# Mutations in an antibody Fv against a DUF4136 domain-containing protein

Target, a DUF4136 domain-containing protein from a Verrucomicrobiales bacterium: MKTLLCALLLTATLGCQSGSARVEQLFGGPQTMAALRAPDSTLAWRTSAKFAVKEGTETKGKLADYVILNGPVPVKESISTAIAGLLKKDIYEWNMAKGCEPIPGVAIEYTKGGDKLLIFFCFECDILLTYLNSKRVGGEDFDRIHRALAIEVKKIFTNDPAIQKL

Starting Fv, numbered sequentially along each chain: VH: EVQLVESGGGLVQPGRSLKLSCLASGSTFSIFSMKWIRQAPGKGLEWVASISRTEAFIYYADTVKGRFTISRDNARNTLYLQMTSLRSEDTALYYCAADKSHKKYIDLDFWGPGTVVTVSS VL: EIVLTQSPTTMAASPGEKVTLNCLASSSIKFITWYQQKSGASPKLWIYGTSNLASGVPNRFSGSGSGTSYSLAISSMEAEDVATYYCLHSNVFTPATFGAGTKLELK

Predicted structure:
Amino acid sequence: MKTLLCALLLTATLGCQSGSARVEQLFGGPQTMAALRAPDSTLAWRTSAKFAVKEGTETKGKLADYVILNGPVPVKESISTAIAGLLKKDIYEWNMAKGCEPIPGVAIEYTKGGDKLLIFFCFECDILLTYLNSKRVGGEDFDRIHRALAIEVKKIFTNDPAIQKL
Amino acid sequence: EVQLVESGGGLVQPGRSLKLSCLASGSTFSIFSMKWIRQAPGKGLEWVASISRTEAFIYYADTVKGRFTISRDNARNTLYLQMTSLRSEDTALYYCAADKSHKKYIDLDFWGPGTVVTVSS
Amino acid sequence: EIVLTQSPTTMAASPGEKVTLNCLASSSIKFITWYQQKSGASPKLWIYGTSNLASGVPNRFSGSGSGTSYSLAISSMEAEDVATYYCLHSNVFTPATFGAGTKLELK
């Protein structure tokens, strides 16, 4: 979303594109936001990239572009709701440039009515990636909610030393 | 430190194909995001294509989209650029370049010496 | 999508003069990267993250800017600074883009 859109004339029916419209687009549109708001189920995985896994380490398959280290783990509704509450707010620094390629350690999948919203989190980069039904639809920073997300993710992976150090 | 050496350049006729290679040594190739950058004689730098470490992020300049394919073989420490339907405006010195991903501030730290591609009738 | 416009296209400076090279982005960005290219050589990373000097870059160089306007400055021109300087914008989510370059010559 560019400042050019905000340079349009303000009218009674149209203003600048809002931050909530950009958040919807990050998650694949208004229907996908329903999966985030009121999912039928939520699952989580520990993930990595193939090149980052030590030779000889067994992986459990792939999620989109990444490899599974552990999971799925069902996510309690209270934790699922807390994470969704953080993500759906306009907390993003839109147009932030980062040179970091994410190697996500955590993936969370919100499922509703056959749609699967899969979100990867890289806490080293503070970058999340969004996939709708295995197709990448967005990516953005989460610097402003790093701590709050880490608190919730620690509740999911209680026996994971790397997660507990977040 | 990584050292990069391009090869596969040459003189070709318009409409033909050519495959460039970039061999990396001195460091683990798989930790680098890679780009092809070209420079026409007497002209500036032009980004051509990018491929991330995981290959999850692949991009092309509009001028080459649909004709060029970037790929990597991490087992062989080699980056490739497959060029098809070559045109005279593709004539340039082709560099491979690498960045070591960091949180905010990393760009192309390492460059090869380049390989020359000349597309002429 | 981002277009980088470098100015001036060519600049000449005497030894000891201050030099300022400009890079204008078509829309707001968070940082810029600068490269130095000497005649017949590969480009070298010069300034990253807008203001951080790459390894081996003399302290007479500095970078600054925000939003759409960025600059590279040399506090006192040296003969060895003769080169073409390019700005770059790149991130993991978008295609990369270079400015057209500024050729810095000795007066």
């Amino acid at each position: 979303m560019k400042t050019l859109l905000c340079a349009l004339l303000l009218t009674a029916t149209l203003g600048c594109q809002s931050g909530s419209a950009r958040v919807e687009q990050l998650f694949g549109g208004p229907q996908t936001m329903a999966a985030l708001r009121a999912p039928d189920s939520t699952l989580a995985w520990r993930t990595s990239a193939k090149f980052a896994v030590k030779e000889g380490t067994e992986t459990k398959g792939k999620l989109a572009d990444y490899v599974i280290l552990n999971g799925p783990v069902p996510v309690k509704e209270s934790i699922s709701t807390a994470i969704a509450g953080l993500l759906k707010k306009d907390i993003y620094e839109w147009n932030m440039a980062k040179g970091c390629e994410p190697i996500p350690g955590v993936a969370i999948e919100y499922t509703k009515g056959g749609d699967k919203l899969l979100i990867f989190f890289c806490f080293e980069c503070d970058i999340l990636l969004t996939y709708l039904n295995s197709k990448r639809v967005g990516g953005e920073d989460f610097d402003r909610i790093h701590r709050a997300l880490a608190i919730e993710v620690k509740k999911i992976f209680t026996n994971d030393p790397a997660i507990q150090k977040l | 430190e990584v050292q990069l050496v391009e090869s596969g350049g040459g003189l070709v006729q318009p409409g033909r194909s050519l495959k460039l290679s970039c061999l990396a040594s001195g460091s683990t190739f798989s930790i680098f995001s890679m780009k092809w950058i070209r420079q026409a004689p007497g002209k500036g730098l032009e980004w051509v294509a990018s491929i991330s470490r995981t290959e999850a992020f692949i991009y092309y300049a509009d001028t080459v989209k649909g004709r060029f394919t970037i790929s990597r073989d991490n087992a062989r420490n080699t980056l490739y650029l497959q060029m098809t339907s070559l045109r005279s405006e593709d004539t340039a010195l082709y560099y491979c370049a690498a960045d070591k991903s960091h949180k905010k501030y990393i760009d192309l730290d390492f460059w090869g010496p380049g390989t020359v591609v000349t597309v002429s009738s | 999508e981002i277009v980088l416009t470098q100015s001036p296209t060519t600049m000449a400076a005497s030894p000891g003069e201050k030099v300022t090279l400009n890079c204008l982005a078509s829309s707001s960005i968070k940082f810029i990267t600068w490269y130095q290219q000497k005649s017949g050589a590969s480009p070298k990373l010069w300034i990253y993250g807008t203001s951080n000097l790459a390894s081996g870059v003399p302290n007479r160089f500095s970078g600054s800017g925000s939003g759409t306007s960025y600059s590279l400055a040399i506090s006192s021109m040296e003969a060895e600074d003769v080169a073409t300087y390019y700005c770059l914008h790149s991130n993991v989510f978008t295609p990369a883009t270079f400015g057209a370059g500024t050729k810095l010559e000795l007066k």

Binding was never measured; all structures and effects described here are computed predictions.

## Heavy S30D/I106L

Heavy Ser30 in CDR-H1 rested against target Phe51, and heavy Ile106 in CDR-H3 grazed target Gly99. With both mutations made, predicted binding stayed put. Heavy Asp30 kept the Phe51 contact, while heavy Leu106 found no steady partner, suggesting that little had depended on its predecessor's faint contact. The parent was retained.

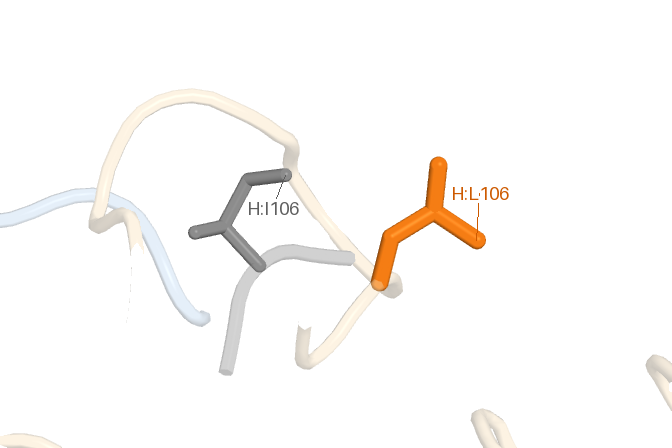
Heavy I106L, old side chain gray and new orange, with no target residue (blue in other close-ups) near enough to draw. The close-ups each come from a single predicted structure, whose polar contacts are dashed; some don't hold up in repeat predictions, and the text doesn't count them.

## Heavy S30G/F57W

Heavy Ser30 touched target Phe51, and heavy Phe57 in CDR-H2 lay against target Glu101, Pro102, Leu129 and Arg136. The predicted effect of S30G/F57W was that binding fell sharply. No reliable complex emerged. Tryptophan may have been too large for the site, although glycine could also have loosened CDR-H1.

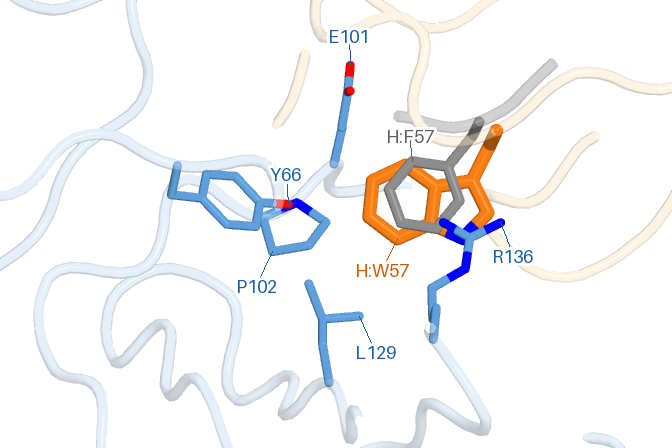
Heavy F57W with target Tyr66, Glu101, Pro102, Leu129 and Arg136.

## Light N91P

Light Asn91 in CDR-L3 sat against target Ala97. The N91P mutant's predicted binding paralleled the parent's. Proline only skimmed target Met96, Ala97 and Lys98, and heavy Arg53 lost a hydrogen bond to the backbone of target Glu101. New packing between heavy His102 and target Ile103 may have compensated. The mutation was not kept.

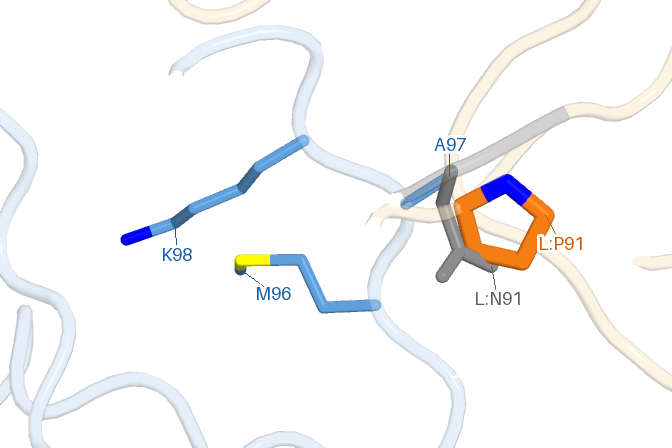
Light N91P with target Met96, Ala97 and Lys98.

## Heavy S52D/H102W

Heavy Ser52 in CDR-H2 hydrogen-bonded to target Glu101, and heavy His102 in CDR-H3 paired backbones with target Cys100. Against the target, this mutant was predicted to perform far worse than the parent. It could not be placed with confidence. Aspartate beside a glutamate would probably turn a hydrogen bond into repulsion, but the bulky tryptophan could also have been responsible.

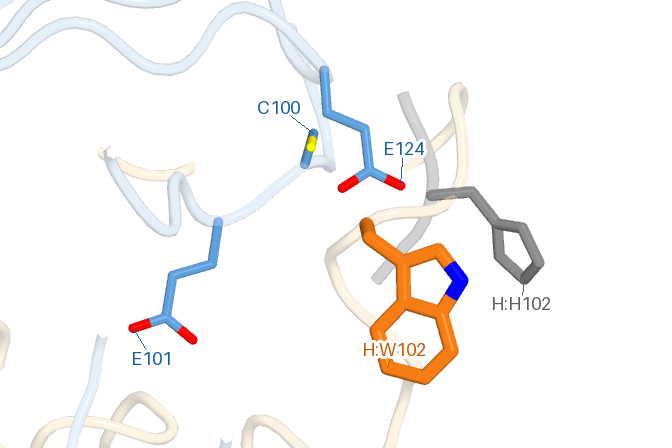
Heavy H102W laid onto the parent's pose, with target Cys100, Glu101 and Glu124.

## Heavy A56L

Heavy Ala56 in CDR-H2 touched target Asp65, and its backbone hydrogen-bonded to target Arg136. When it became leucine, predicted binding went up. Leucine kept both interactions and also reached target Tyr66, probably burying aromatic surface beyond the reach of a methyl group. Despite some lost packing elsewhere, this mutant became the parent.

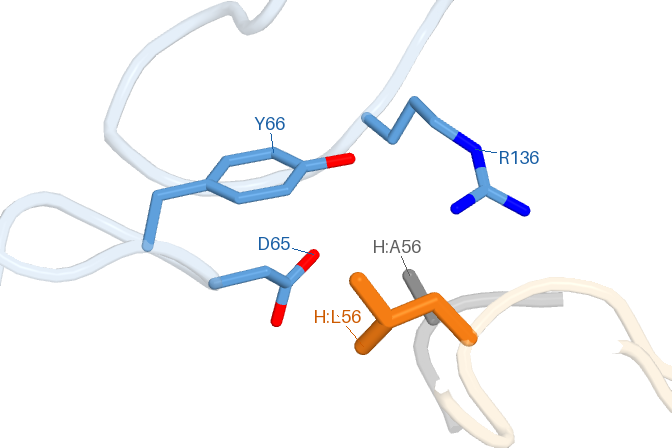
Heavy A56L with target Asp65, Tyr66 and Arg136.

## Light F93R

Light Phe93 in CDR-L3 covered the target strand residues Ile127, Leu129, Gly139 and Glu140. What followed from F93R was a steep drop in predicted binding. Arginine formed a salt bridge with target Glu140 and a hydrogen bond to the Gly139 backbone, but no longer packed against Ile127 or Leu129. The polar gains apparently could not repay the hydrophobic loss.

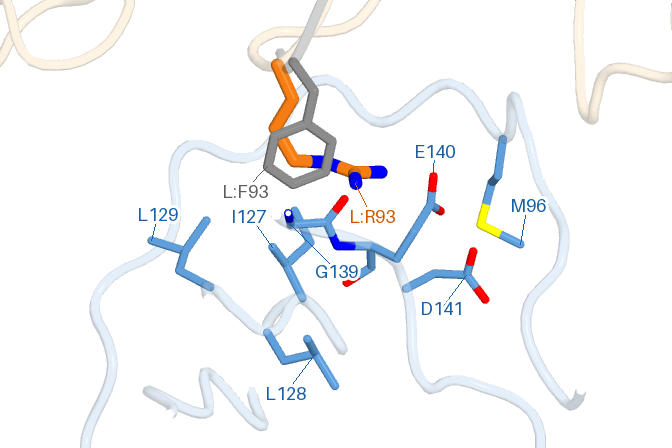
Light F93R with target residues including Ile127, Leu129, Gly139 and Glu140.

## Heavy T54Y

Heavy Thr54 in CDR-H2 touched target Phe51 and held target Glu101 through side-chain and backbone hydrogen bonds. In modelled binding, the T54Y mutant greatly underperformed the parent. No dependable pose was found. Tyrosine carries its hydroxyl much farther from the backbone, so it probably could not make the same bond and may have crowded the site.

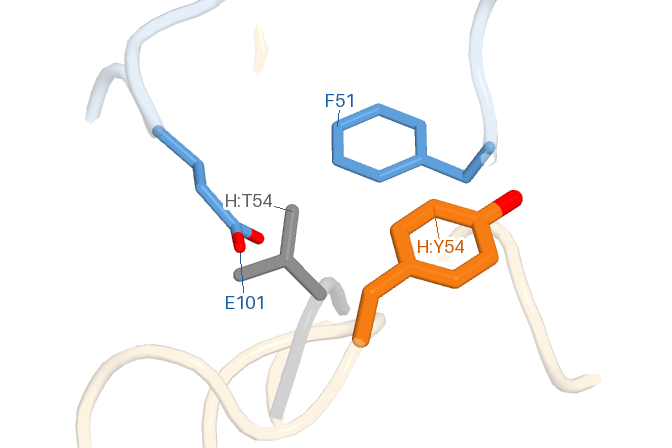
Heavy T54Y with target Phe51 and Glu101.

## Light F93N

Asparagine replaced light Phe93, whose ring lay over target Ile127, Leu129, Gly139 and Glu140. Against the target, the mutant was predicted to fare much worse than the parent. Its binding geometry was uncertain, but a small polar amide would be expected to cover this hydrophobic patch poorly.

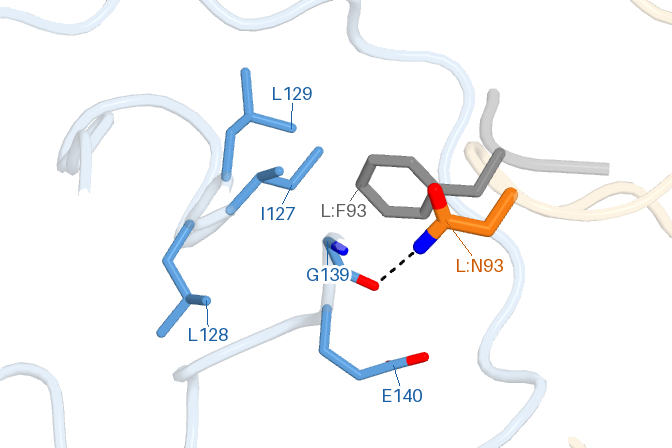
Light F93N with target Ile127, Leu128, Leu129, Gly139 and Glu140.

## Light I29L

Light Ile29 in CDR-L1 made only glancing contact with target Asn95. With leucine in its place, predicted binding held steady. The contact remained marginal, which may explain why exchanging isomers mattered little. Light Phe31 regained packing against target Ala97, but the mutation was not carried forward.

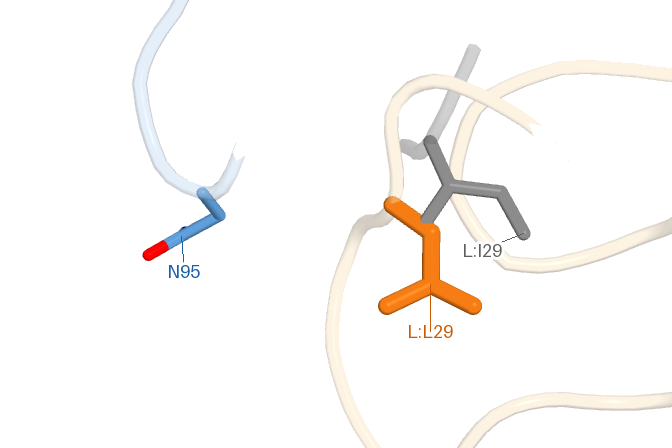
Light I29L with target Asn95.

## Heavy L56I/light K30D

Heavy Leu56 contacted target Asp65, Tyr66 and Arg136. Light Lys30 in CDR-L1 formed a salt bridge with target Glu93 and leaned on target Met96. The computed effect of the two mutations was that binding went down. Heavy Ile56 kept the packing but lost the backbone hydrogen bond to Arg136, and light Asp30 merely brushed target Ala97. Charge reversal near Glu93 was a plausible cause, though it was not tested alone.

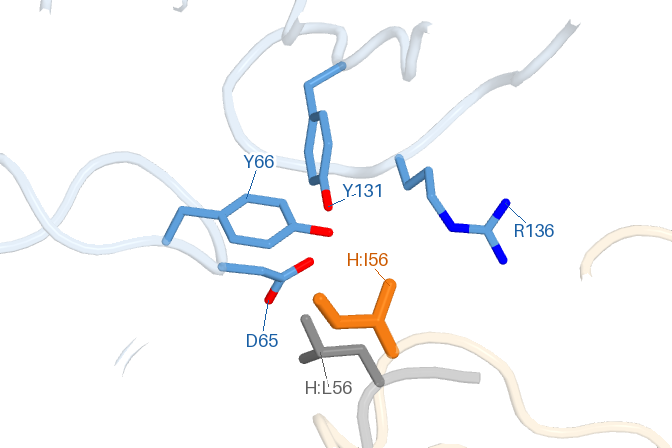
Heavy L56I with target Asp65, Tyr66, Tyr131 and Arg136.

## Heavy Y105H

Heavy Tyr105 in CDR-H3 just reached target Gly99. The Y105H mutant matched the parent in predicted binding. Histidine made only faint contact with target Ala97 and Gly99, so neither ring seemed to contribute much. The parent stayed unchanged.

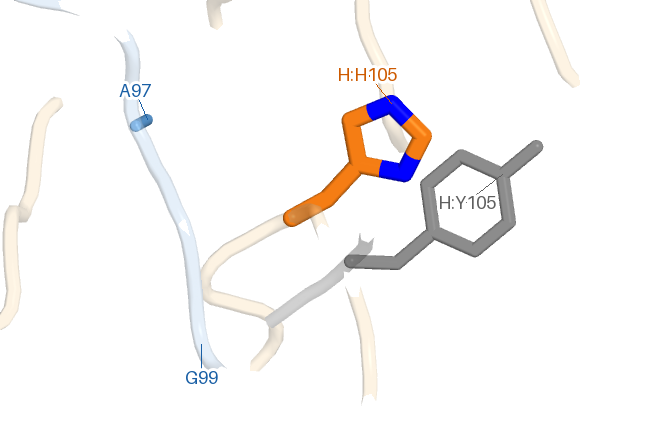
Heavy Y105H with target Ala97 and Gly99.

## Heavy F57E/K103Y

Heavy Phe57 nestled against target Glu101, Pro102, Leu129 and Arg136, while heavy Lys103 in CDR-H3 hydrogen-bonded to the backbone of target Glu124. In the prediction, this mutant performed far worse than the parent. Heavy Glu57 gained a salt bridge to Arg136 but lost the ring's packing, and heavy Tyr103 only grazed target Gly99 and Cys100. The bridge from light Lys30 to target Glu93 also disappeared. Ion pairing again seemed a poor substitute for aromatic packing, although either mutation could have caused the drop.

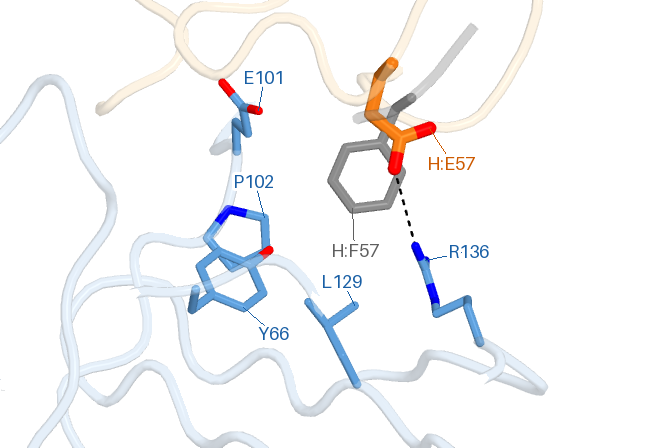
Heavy F57E with target Tyr66, Glu101, Pro102, Leu129 and Arg136.

## Light F93P

Light Phe93, on the patch around target Ile127 and Leu129, was changed to proline. With this mutation, predicted binding fell a long way, and no trustworthy pose resulted. Proline is nonpolar, but it probably lacked the necessary reach and may have bent the loop.

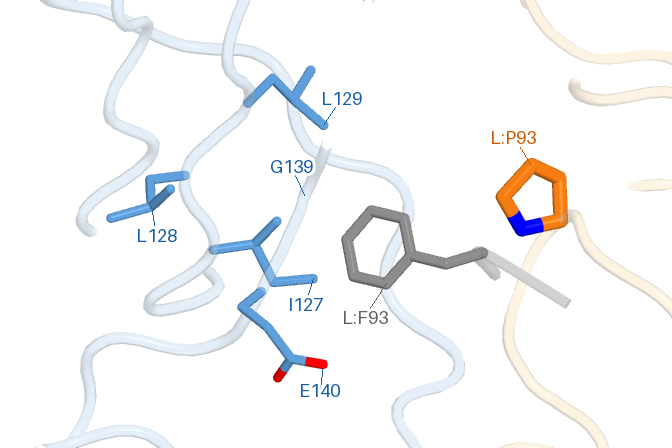
Light F93P laid onto the parent's pose, with target Ile127, Leu128, Leu129, Gly139 and Glu140.

## Heavy I106Y/light S28Q

In this parent, heavy Ile106 packed against target Lys98 and Gly99, and the backbone of light Ser28 in CDR-L1 hydrogen-bonded to target Asn95. The result of mutating both was that predicted binding declined. Heavy Tyr106 and light Gln28 kept only slight contact with target Gly99 and Asn95, respectively. The ring may have fitted poorly against the target loop, but the lost hydrogen bond could also have mattered.

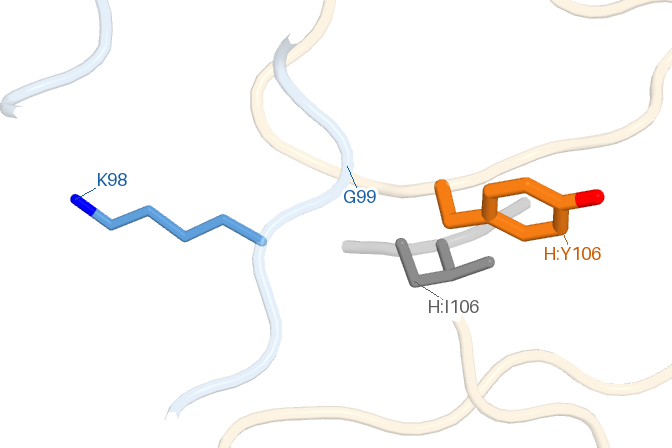
Heavy I106Y with target Lys98 and Gly99.

## Heavy T54S/I106V

Each mutation removed one carbon, from heavy Thr54 beside target Phe51 and Glu101 and from heavy Ile106 beside target Lys98 and Gly99. In predicted binding, the mutant outperformed the parent. Heavy Ser54 kept the Phe51 contact and the hydrogen bonds to Glu101, while heavy Val106 touched the target only lightly. Light Asn91 gained packing against target Lys98, and heavy Arg53 lost its salt bridge to Glu101. These contacts did not clearly explain the gain, and neither mutation could be credited alone. Both were carried forward.

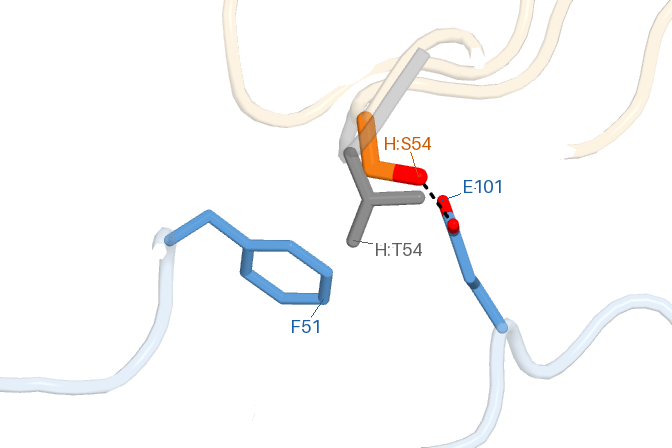
Heavy T54S with target Phe51 and Glu101.

## Heavy L56Y/K104V

Heavy Leu56 lay against target Asp65 and Tyr66, and heavy Lys104 in CDR-H3 skirted target Ala97, Lys98 and Gly99. Against the target, the mutant was predicted to do far worse than the parent. Heavy Tyr56 made only loose contacts and lost the backbone hydrogen bond to target Arg136, while heavy Val104 remained peripheral. Tyrosine may have been too bulky to sit where leucine had, though valine's share was unknown.

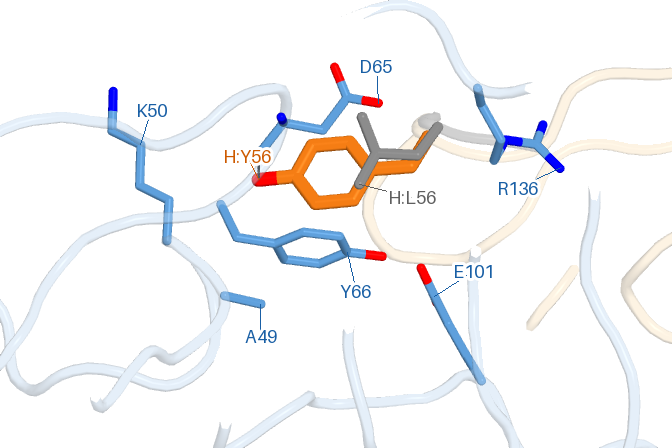
Heavy L56Y with target residues including Lys50, Asp65, Tyr66, Glu101 and Arg136.

## Light S90Y

Light Ser90 in CDR-L3 scarcely reached target Ala97 and Lys98. When it became tyrosine, predicted binding rose. Light Tyr90 paired backbones with target Lys98, taking over from light Val92. Light Ile29 formed a similar bond with target Ala97, although light Ser28 lost its bond to target Asn95. Heavy Val106 now packed against Ala97 and Lys98. Because the new bonds came from the main chain, tyrosine probably acted by repositioning the loops. The mutation was kept.

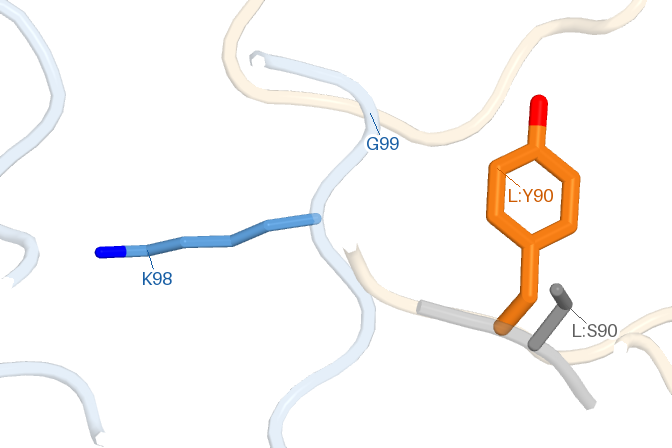
Light S90Y with target Lys98 and Gly99.

## Heavy T54S/A56L/I106V with light S90Y

This combination was the best design overall, predicted to bind far better than the starting Fv and with a confidently modelled interface.

Final Fv: VH: EVQLVESGGGLVQPGRSLKLSCLASGSTFSIFSMKWIRQAPGKGLEWVASISRSELFIYYADTVKGRFTISRDNARNTLYLQMTSLRSEDTALYYCAADKSHKKYVDLDFWGPGTVVTVSS VL: EIVLTQSPTTMAASPGEKVTLNCLASSSIKFITWYQQKSGASPKLWIYGTSNLASGVPNRFSGSGSGTSYSLAISSMEAEDVATYYCLHYNVFTPATFGAGTKLELK

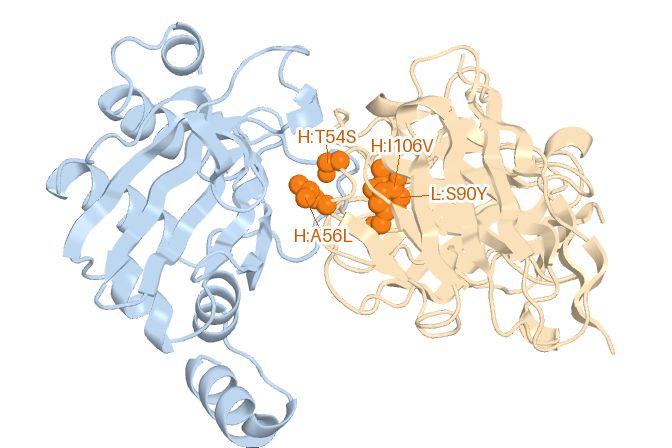
The final complex, with the target pale blue, the binder pale orange and side chains that differ from the start as orange spheres.

The predictions favored a binder that followed the target loop from Asn95 to Glu101 with hydrogen bonds to its backbone. These came from light Ile29, His89, Tyr90 and Asn91 and heavy Ser101, Lys103 and Lys104, so loop shape probably mattered considerably. Small hydroxyl side chains at heavy 52 and 54 suited target Glu101, while light Lys30 and heavy Lys104 formed salt bridges with target Glu93 and Asp126, respectively.

For packing, the predictions favored phenylalanine at light 93 and heavy 57, both against target Leu129, with the evidence clearest for light 93. Leucine at heavy 56 reached target Tyr66, and a compact aliphatic residue fitted heavy 106. They disfavored replacing light Phe93, even to gain a salt bridge, and placing tyrosine at heavy 54. Less certainly, because these mutations came in pairs, they argued against larger aromatics at heavy 56, 57, 102 and 106, and against acidic residues at heavy 52, heavy 57 and light 30.